# Reading an Interface Edit by Edit: an Antibody Fv on a Synthetase B5 Domain

Target, the B5 domain of the phenylalanine--tRNA ligase beta subunit from Thermosynechococcus vestitus: PLERTLTLRLEQVHRLLGAVVSEAEDSDEPAYLDPETVEELLSRLGFHLSRQETLEDELVVWSVTVPPYRFRDIEREVDLIEEIARLYGYDRFEE

Starting binder, an antibody Fv with chains VH and VL: VH: EVQLVESGGGVVQPGRSLRLSCAASGFTFSKYYMHWVRQAPGKGLEWVAVILRYSDSTYYADSVKGRFTISRDNSKSTLYLQMNNLRAEDTAVYYCARPDREYRSMGGPGSNGFGYWGQGTLVTVSS VL: QSVLTQPPSVSAAPGQKVTISCSGSSSIFEYNGVSWYQQLPGTAPKLLIYDNNKRPSGIPDRFSGSKSGTSATLGITGLQTGDEADYYCGTIDIRLEADVFGGGTKLTVL

Here is the predicted structure of the unmutated complex.
Amino acid sequence: PLERTLTLRLEQVHRLLGAVVSEAEDSDEPAYLDPETVEELLSRLGFHLSRQETLEDELVVWSVTVPPYRFRDIEREVDLIEEIARLYGYDRFEE
Amino acid sequence: EVQLVESGGGVVQPGRSLRLSCAASGFTFSKYYMHWVRQAPGKGLEWVAVILRYSDSTYYADSVKGRFTISRDNSKSTLYLQMNNLRAEDTAVYYCARPDREYRSMGGPGSNGFGYWGQGTLVTVSS
Amino acid sequence: QSVLTQPPSVSAAPGQKVTISCSGSSSIFEYNGVSWYQQLPGTAPKLLIYDNNKRPSGIPDRFSGSKSGTSATLGITGLQTGDEADYYCGTIDIRLEADVFGGGTKLTVL
């Protein structure tokens, strides 16, 4: 194939990576990566993200176009999620 | 009161199929990821599959990929596990499990703990 | 072979304190908290601890949890004979795209 497109689901990003470190010191609620941050991080790495139309405003799903020079190492959704984690910074996630 | 009730277990021969159901009540079913977890007799817990809130996002343990299909019917508040090509090593009590908290947009899953479990249904694969 | 390693058994007398360990790679613990489950004989598992150290409503404070580096620990103080059960740790393994459990620890109260 001349092009690789992967589906990326914000729900799976949140499930696998968990909460991020919050600057709000008096909040009990965990914080998670927002969709704009995911888009910014992956676009810096050369991926093209297109939000799919969904029936739910809170549901965020992307079609992600993988550049050909990344075909060897970006094969599955989880590969994208690991790139998000790496670029964002491992120490910015709650342990 | 949250309740999860599994059904559909039984004794089947290797190579056959079985469909499990989990009837959920006491919460807004559509707002939760739902899981199957199994336990072979005398053994530990093994996660089997998850289905996310919005329809078709499913993830499986390697041991069941290609043979098992998790699905849900939100209008009936019911979770399913279709198990095809059953093997002796699939013999286990199968539990329906729900996360402790609902998934919220931008607030995520809240936690990764399974706060609610059904009583389990036994599947025995034997000739 | 579980990605999370627990001792197969531990024992202690009533009233004593016990700890149960759960070891994993540093990568498995980087993103997600550890949960702990109690399974009494013949029953479904019950959540004791989530997000490393938090207790759901109804779990007494003699159950505690912690995580440091490659290890998580469940602590139980004031042991009672009713605490005799199997105990499991759990977390999410990103590479497997899966929830995972430790192999379980049988607690005997003598």

Each chain is numbered sequentially from its first residue, not by an antibody scheme.

The site centers on a target helix running from Leu10 to Leu17, which offers Glu11, Gln12, His14, Arg15 and Leu16. VH covers one side of it, along with the strand residue Arg9 and the loops holding Tyr32 and Glu56 to Leu59. VL covers the other side, reaching Glu77, Val78 and Glu82 on a second helix and an apolar patch of Leu17, Ala85, Tyr90 and Phe93. The surface is therefore mixed: acidic and basic side chains stand close together, with greasy ground beside them.

The structures and the binding outcomes here all come from computation; nothing was measured. Each design is compared with the parent, the best design so far, and replaces it only if it is predicted to bind better.

## 1. VH Y33N with VH Y54F

In the starting design, Tyr33 (CDR-H1) lies against the target's Glu11 and Arg15, and its side chain hydrogen-bonds to the backbone of Glu11. Tyr54 (CDR-H2) rests on Glu56 and Leu59 and hydrogen-bonds to Glu58. One edit puts a small amide at 33; the other removes only a hydroxyl at 54.

The design is predicted to bind far worse, so the parent is unchanged. Asn33 has no steady target contact, while Phe54 settles against Glu11 and Glu58. A likely reason is that Asn has no aromatic ring to cover Glu11 and Arg15, though the pair cannot be separated.

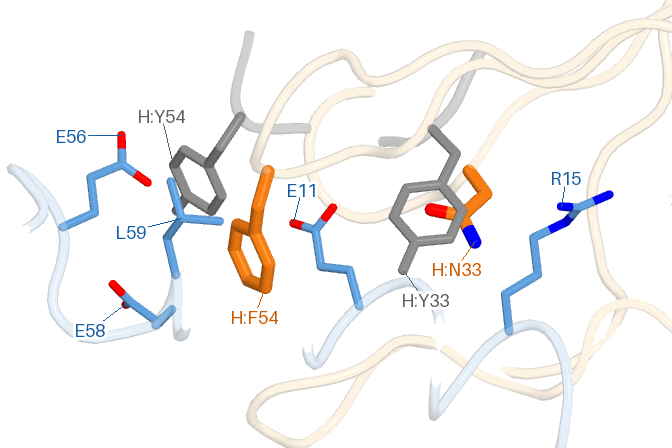
VH Y33N and Y54F near target residues Glu11, Arg15, Glu56, Glu58 and Leu59, with the old side chains gray, the new ones orange and the target's blue. Dashes in these pictures mark polar contacts in a single prediction; some don't hold up in repeat predictions, and the text doesn't count them.

## 2. VL Y31H with VL I92H

Tyr31 (CDR-L1) sits on the apolar patch, touching the target's Leu17, Ala85, Tyr90 and Phe93. Ile92 (CDR-L3) lies against Arg15 and Leu16. Both become histidine.

The predicted effect is strongly negative, and the parent stays. The model no longer places the binder with confidence, so there are no new contacts to interpret. Histidine is more polar than either residue it replaces, which probably suits this greasy ground poorly.

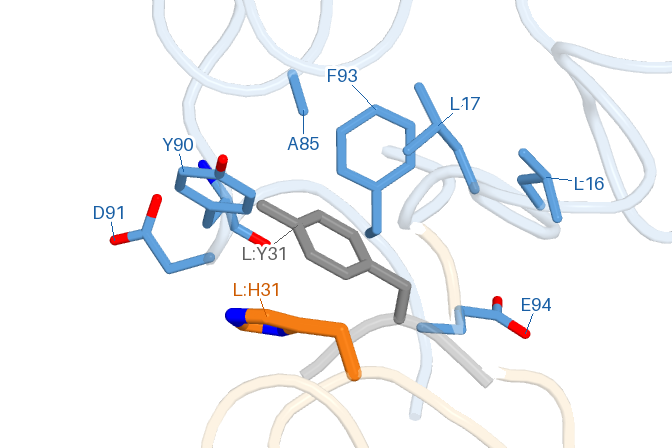
VL Y31H beside target residues Leu16, Leu17, Ala85, Tyr90 and Phe93.

## 3. VH R53A with VH D100F

Arg53 (CDR-H2) forms salt bridges with the target's Glu11 and Glu58. Asp100 (CDR-H3) has no steady contact with the target. The first edit trims a long charged side chain to a methyl group; the second swaps an acid for an aromatic ring.

This design ranks higher in the predictions and becomes the parent, carrying both edits. Ala53 makes a backbone hydrogen bond to Glu11, and Phe100 still touches nothing on the target. Two salt bridges are gone, so the contacts alone don't explain the gain. Perhaps the smaller residue at 53 gives its neighbors more room, but the credit can't be divided here.

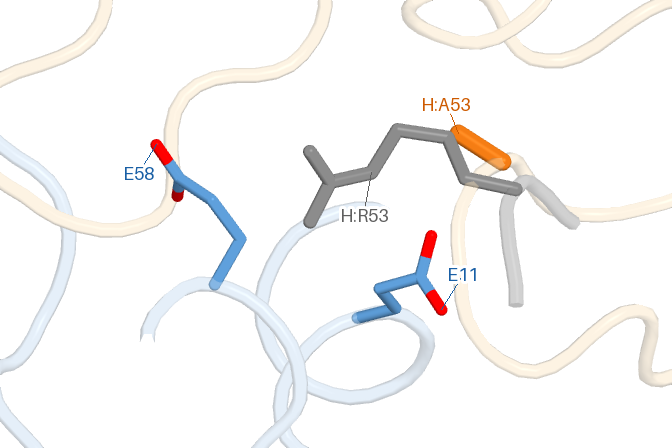
VH R53A facing target residues Glu11 and Glu58.

## 4. VL R95Y with VL A98D

In the new parent, Arg95 (CDR-L3) forms a salt bridge with the target's Glu82. Ala98, in the same loop, only grazes Arg15. The edits offer an aromatic ring at 95 and a negative charge at 98.

Together they are predicted to be harmless, with no real change, and the parent is kept. Tyr95 lies against Glu82, and Asp98 still only brushes Arg15. Contact between the ring and Glu82 may make up for the lost salt bridge, while the new acid finds no firm partner.

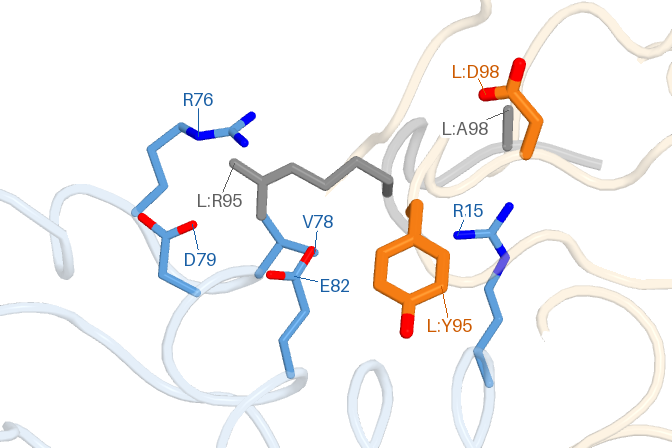
VL R95Y and A98D near target residues Arg15, Arg76, Val78, Asp79 and Glu82.

## 5. VH Y103F with VH G108N

Tyr103 (CDR-H3) touches the target's Glu11, His14 and Tyr32 and hydrogen-bonds to His14. Gly108, further along the loop, skims Pro30, Ala31 and Tyr32. The first edit deletes a hydroxyl; the second adds a polar side chain where there was none.

The design ranks far lower by prediction and is not carried forward. Phe103 keeps only a faint contact with Glu11, Asn108 gains nothing firm, and the nearby Ser105 loses its backbone hydrogen bond to Glu58. Phenylalanine cannot make the side-chain hydrogen bond to His14, a plausible part of the cost, although Asn108 may share the blame.

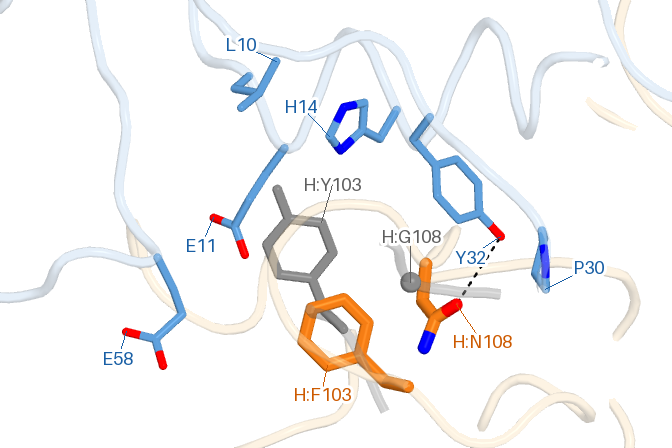
VH Y103F and G108N near target residues Leu10, Glu11, His14, Pro30, Tyr32 and Glu58.

## 6. VH G110K with VL Y31K

Gly110 (CDR-H3) lightly meets the target's Ala19 and Pro30. Tyr31 of VL rests on Ala85 in this parent. Both positions receive lysine.

A large loss of binding is predicted, and the parent remains. Lys110 does find contacts: its side chain hydrogen-bonds to the backbone of Leu17 and lies against Gly18. Lys31 leans on Tyr90. Elsewhere, Ser105 loses its hydrogen bonds to Glu58, and VH Lys65 comes near Arg76, a like charge. Putting a charged amine on the apolar patch is a likely cost, but which lysine does more harm is unknown.

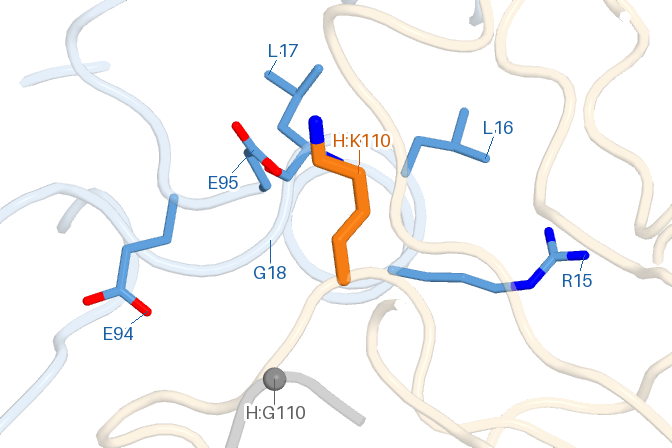
VH G110K near target residues Arg15, Leu16, Leu17, Gly18, Glu94 and Glu95, with the old binder laid onto the new pose.

## 7. VH L52V with VH G108P

Leu52 (CDR-H2) lies against the target's Glu11 and Gln12. Gly108 makes only light contact with Pro30, Ala31 and Tyr32. One edit shortens an apolar side chain; the other puts a rigid residue in place of the most flexible one.

The computed outcome is much worse, and the parent holds. Val52 just reaches Glu11, Pro108 lands on Phe93, and the whole binder shifts. Ser57 and Tyr59 pick up hydrogen bonds to Glu11, but Tyr33 loses its contacts with that residue. Valine's shorter reach fits the lost contact with Gln12; the proline could equally have driven the shift.

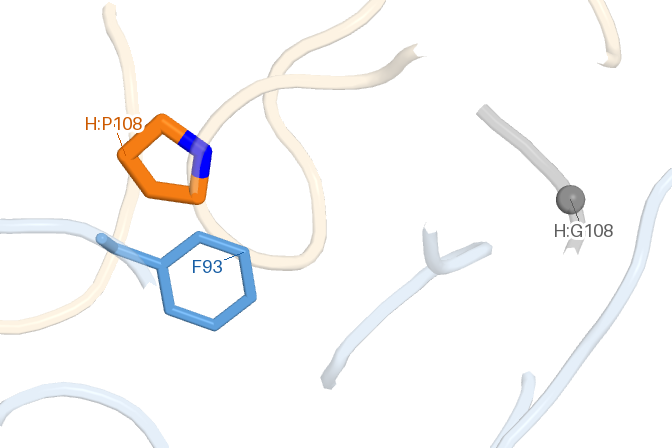
VH G108P and target residue Phe93, with the old binder laid onto the new pose.

## 8. VH Y33F with VL L96S

Tyr33 still hydrogen-bonds through its side chain to the backbone of the target's Glu11 and lies against Glu11 and Arg15. Leu96 (CDR-L3) has no steady target contact. The edits remove a hydroxyl from the first and exchange a greasy side chain for a small polar one at the second.

The pair is predicted to be helpful, and this design is the new parent. Phe33 keeps its place against Glu11 and Arg15 without the hydrogen bond. Ser96 touches nothing on the target, while its neighbor Glu97 gains a hydrogen bond to Gln12. The aromatic ring at 33 seems to be enough for contact, but nothing shows which edit brings the gain.

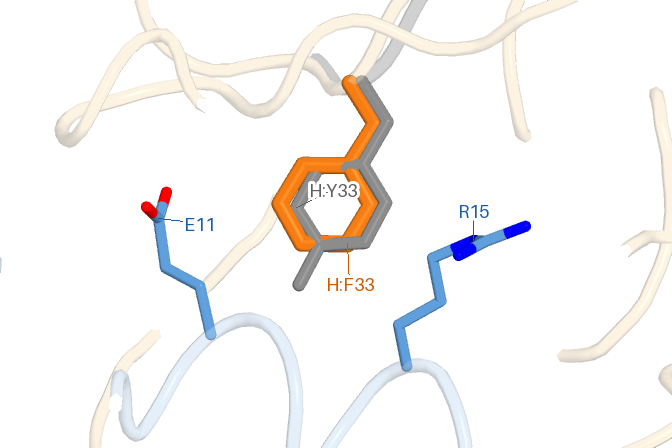
VH Y33F against target residues Glu11 and Arg15.

## 9. VH A53R

This single edit returns position 53 to the arginine of the starting design. In the parent, Ala53 makes a backbone hydrogen bond to the target's Glu11.

The design is predicted to bind worse, and alanine stays. Arg53 keeps the backbone hydrogen bond and adds a salt bridge to Glu11, yet Tyr54 loses its contact with Glu58 and Ser55 loses its backbone hydrogen bond to Glu11. The long side chain may gain its own contact at its neighbors' expense. Since nothing else changes, the preference for alanine belongs to this position.

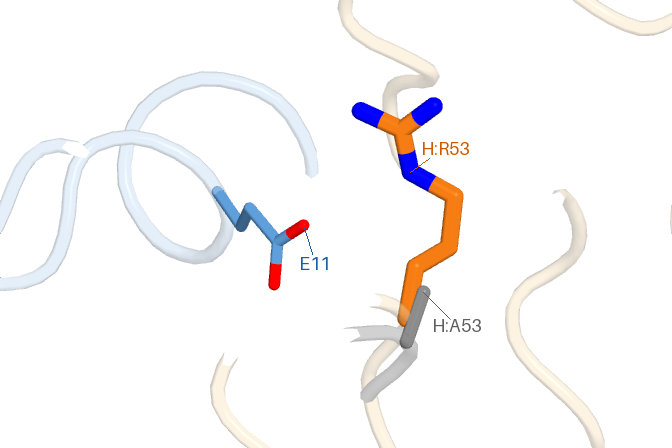
VH A53R beside target residue Glu11.

## 10. VH L52I with VH S57P

Leu52 touches the target's Glu11 and Gln12. Ser57 (CDR-H2) lies against Arg9 and hydrogen-bonds to it. Isoleucine moves the branch point of the side chain at 52, and proline takes away the hydroxyl at 57.

The predicted effect is negative and large, so neither edit is kept. Ile52 holds Glu11 but not Gln12; Pro57 stays against Arg9 without the hydrogen bond. Tyr54 and Ser55 also lose their backbone hydrogen bonds to Glu11. Proline's side chain cannot hydrogen-bond to Arg9, which probably hurts, though isoleucine's share remains open.

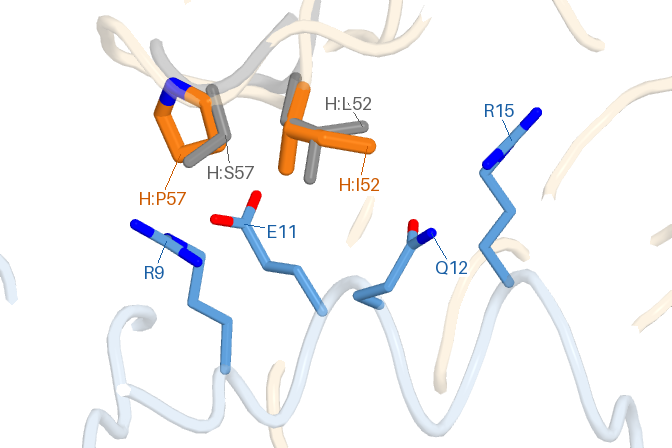
VH L52I and S57P near target residues Arg9, Glu11, Gln12 and Arg15.

## 11. VH S111R

Ser111 (CDR-H3) sits at the rim and makes slight contact with the target's Tyr32. Arginine brings length and a positive charge.

This design ranks lower in the predictions, and the parent is unchanged. Arg111 merely skims Ala19. A large charged side chain without a target partner may be a burden here, but such thin contacts explain little.

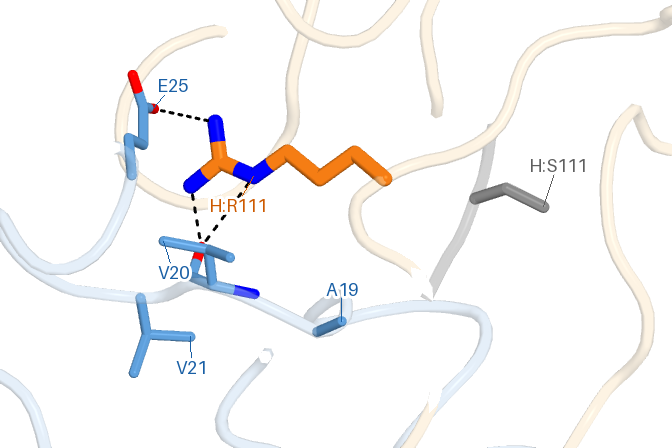
VH S111R near target residues Ala19, Val20, Val21 and Glu25.

## 12. VH L52R with VH Y54W

Leu52 rests on the target's Glu11 and Gln12. Tyr54 now touches Glu11, Glu56, Glu58 and Leu59 and makes a backbone hydrogen bond to Glu11. Arginine adds a charge that might seem welcome among so many acids, and tryptophan adds a larger ring.

Much weaker binding is predicted, and the parent stays. No trustworthy placement of the binder emerges, so no contacts can be compared. Both new side chains are larger than the old, and the site may lack room for them.

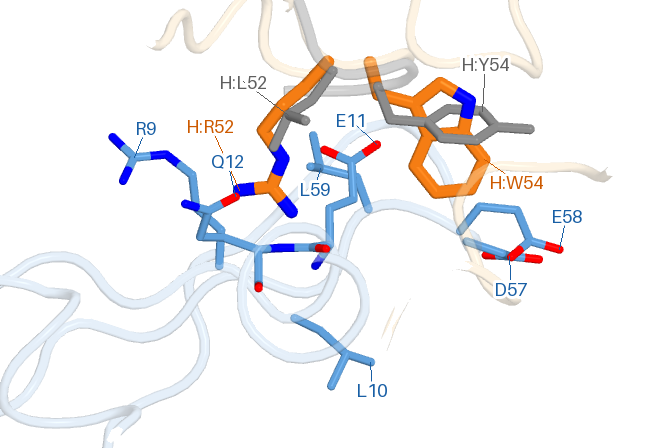
VH L52R and Y54W near target residues Glu11, Gln12, Asp57, Glu58 and Leu59, with the variant laid onto the earlier design's pose.

## 13. VH S105L with VL E97F

Ser105 (CDR-H3) hydrogen-bonds to the target's Glu58 through both its backbone and its side chain. Glu97 (CDR-L3) hydrogen-bonds to Gln12 through its side chain and to Arg15 through its backbone, and lies against Val78. Both polar residues become apolar.

The design is predicted to be very harmful to binding and is dropped. Again the model gives no reliable arrangement. Leucine and phenylalanine have no side-chain group to hydrogen-bond with Glu58 or Gln12, a reasonable explanation that still leaves the two edits tangled.

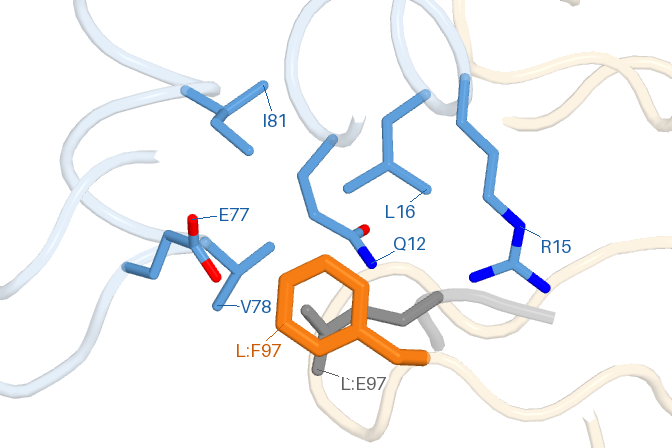
VL E97F near target residues Gln12, Arg15, Leu16, Glu77, Val78 and Ile81.

## 14. VH Y59L

Tyr59 (CDR-H2) lies against the target's Gln12 and hydrogen-bonds to Glu77. Leucine is apolar too, but has neither ring nor hydroxyl.

On its own, this edit is predicted to bind far worse, and tyrosine is retained. Leu59 still covers Gln12, but the hydrogen bond to Glu77 is gone. That lost polar contact is the likeliest reason.

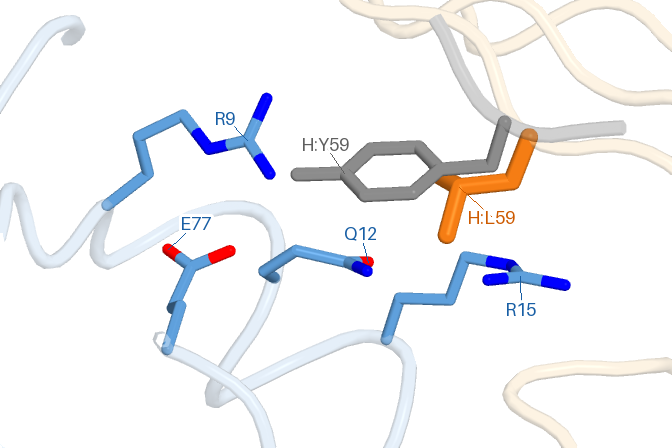
VH Y59L near target residues Arg9, Gln12, Arg15 and Glu77.

## 15. VH P99N

Pro99 stands at the base of CDR-H3 and has no steady target contact. Asparagine replaces a rigid residue with a more flexible, polar one.

The predicted effect is positive, and P99N joins the parent. Asn99 doesn't touch the target either. Ser55 gains contact with Arg9, while Val50 loses Arg15. Any benefit must be indirect, perhaps through the loop's shape, and the contacts don't settle it.

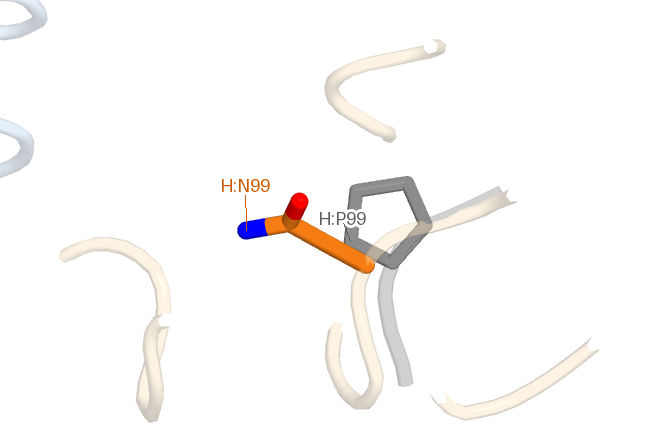
VH P99N at the base of CDR-H3, with no target residue close enough to be drawn.

## 16. VL D99Q

Asp99 (CDR-L3) forms a salt bridge with the target's Arg15. Glutamine gives up the charge but stays polar.

The edit is predicted to be harmless, leaving binding about the same, and the parent is kept. Gln99 hydrogen-bonds to Arg15, and Tyr31 of VL gains a hydrogen bond to Tyr90. A neutral side chain that can still hydrogen-bond seems an adequate stand-in for the acid.

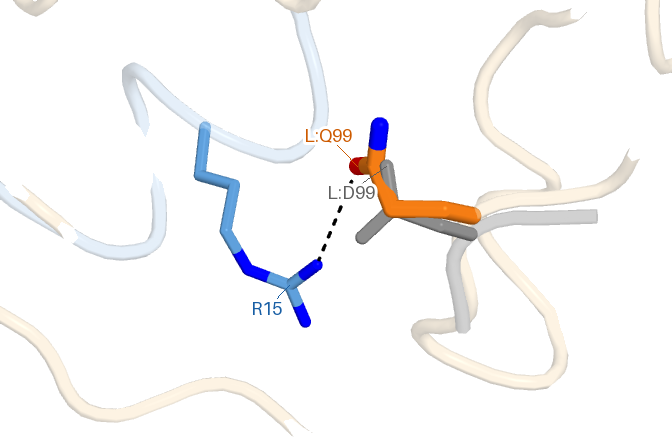
VL D99Q facing target residue Arg15.

## 17. VH Y103M with VL F29G

Tyr103 touches the target's Glu11 and His14 and hydrogen-bonds to His14. Phe29 (CDR-L1) has no steady target contact. Methionine is flexible and has no ring; glycine leaves no side chain at all.

The design is predicted to bind worse, and the parent stands. Met103 has no steady contact, and Ser105 again loses its backbone hydrogen bond to Glu58. Methionine can't replace tyrosine's hydrogen bond to His14, a probable factor, but the loss of Phe29 may also count.

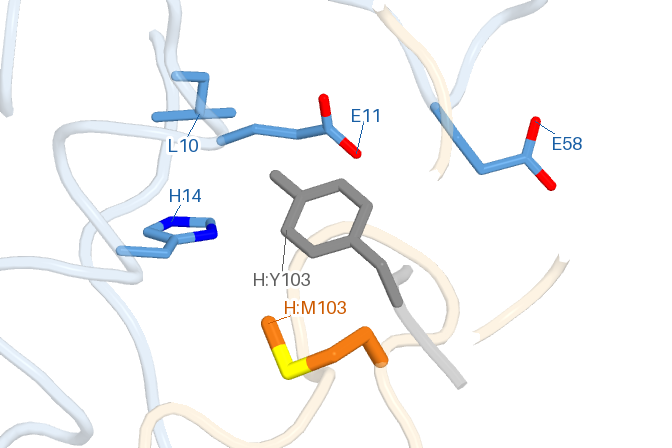
VH Y103M near target residues Leu10, Glu11, His14 and Glu58.

## 18. VL A98S

Ala98 only grazes the target's Arg15. Serine adds a single hydroxyl.

The predicted change is negligible, and alanine stays. Ser98 grazes Arg15 just as lightly, so a small polar group here has little to work with.

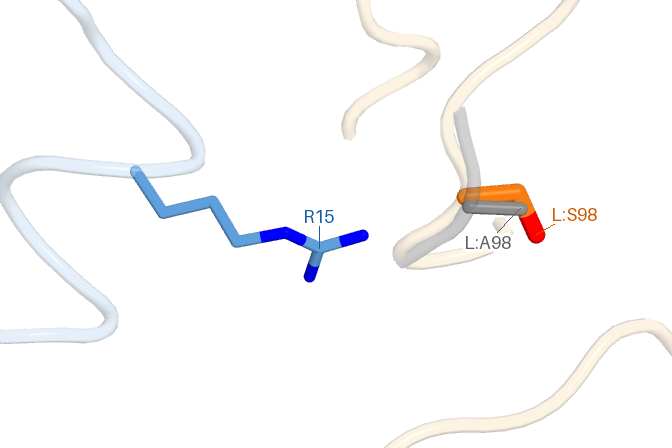
VL A98S beside target residue Arg15.

## The final design

The overall best is the parent formed by P99N. It carries R53A, D100F, Y33F and P99N in VH and L96S in VL, and is predicted to bind far better than the starting design.

Final design, VH and VL: VH: EVQLVESGGGVVQPGRSLRLSCAASGFTFSKYFMHWVRQAPGKGLEWVAVILAYSDSTYYADSVKGRFTISRDNSKSTLYLQMNNLRAEDTAVYYCARNFREYRSMGGPGSNGFGYWGQGTLVTVSS VL: QSVLTQPPSVSAAPGQKVTISCSGSSSIFEYNGVSWYQQLPGTAPKLLIYDNNKRPSGIPDRFSGSKSGTSATLGITGLQTGDEADYYCGTIDIRSEADVFGGGTKLTVL

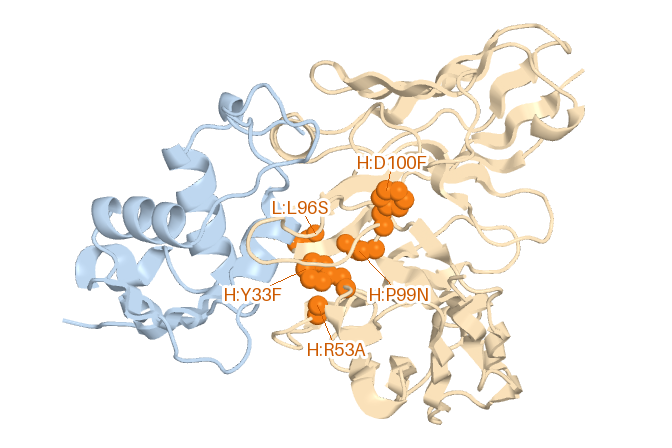
The whole final complex, with the target pale blue, the binder pale orange and the side chains that differ from the start as orange spheres.

## What this target wants from a binder

The predictions favor an aromatic residue at VH 33 against Glu11 and Arg15: phenylalanine appears in a better design, asparagine in a far worse one. They favor tyrosine at VH 59, where leucine fails alone. Tyrosine also looks best at VH 103, beside His14, and at VH 54, though every replacement there came with a second edit.

Around Glu11, size matters as well as charge. Alanine at VH 53 is preferred to arginine despite the lost salt bridge, and the edit back confirms this in the model. Leucine at VH 52 outlasts valine, isoleucine and arginine, always in paired tests. Small polar serines suit VH 57 near Arg9 and VH 105 near Glu58, again with that doubt.

On the VL side, the apolar patch appears to want tyrosine at 31 and isoleucine at 92, rather than histidine at both or lysine at 31. Glutamate at 97 is worth keeping near Gln12 and Arg76. Position 99 needs a polar partner for Arg15, and aspartate or glutamine will do. Positions 95 and 98 tolerate change.

What to avoid is bulk or charge without a partner, such as arginine at VH 111, and, more tentatively, replacing the glycines at VH 108 and 110. Finally, residues that never touch the target can still matter: P99N alone is predicted to help, for reasons the contacts don't show.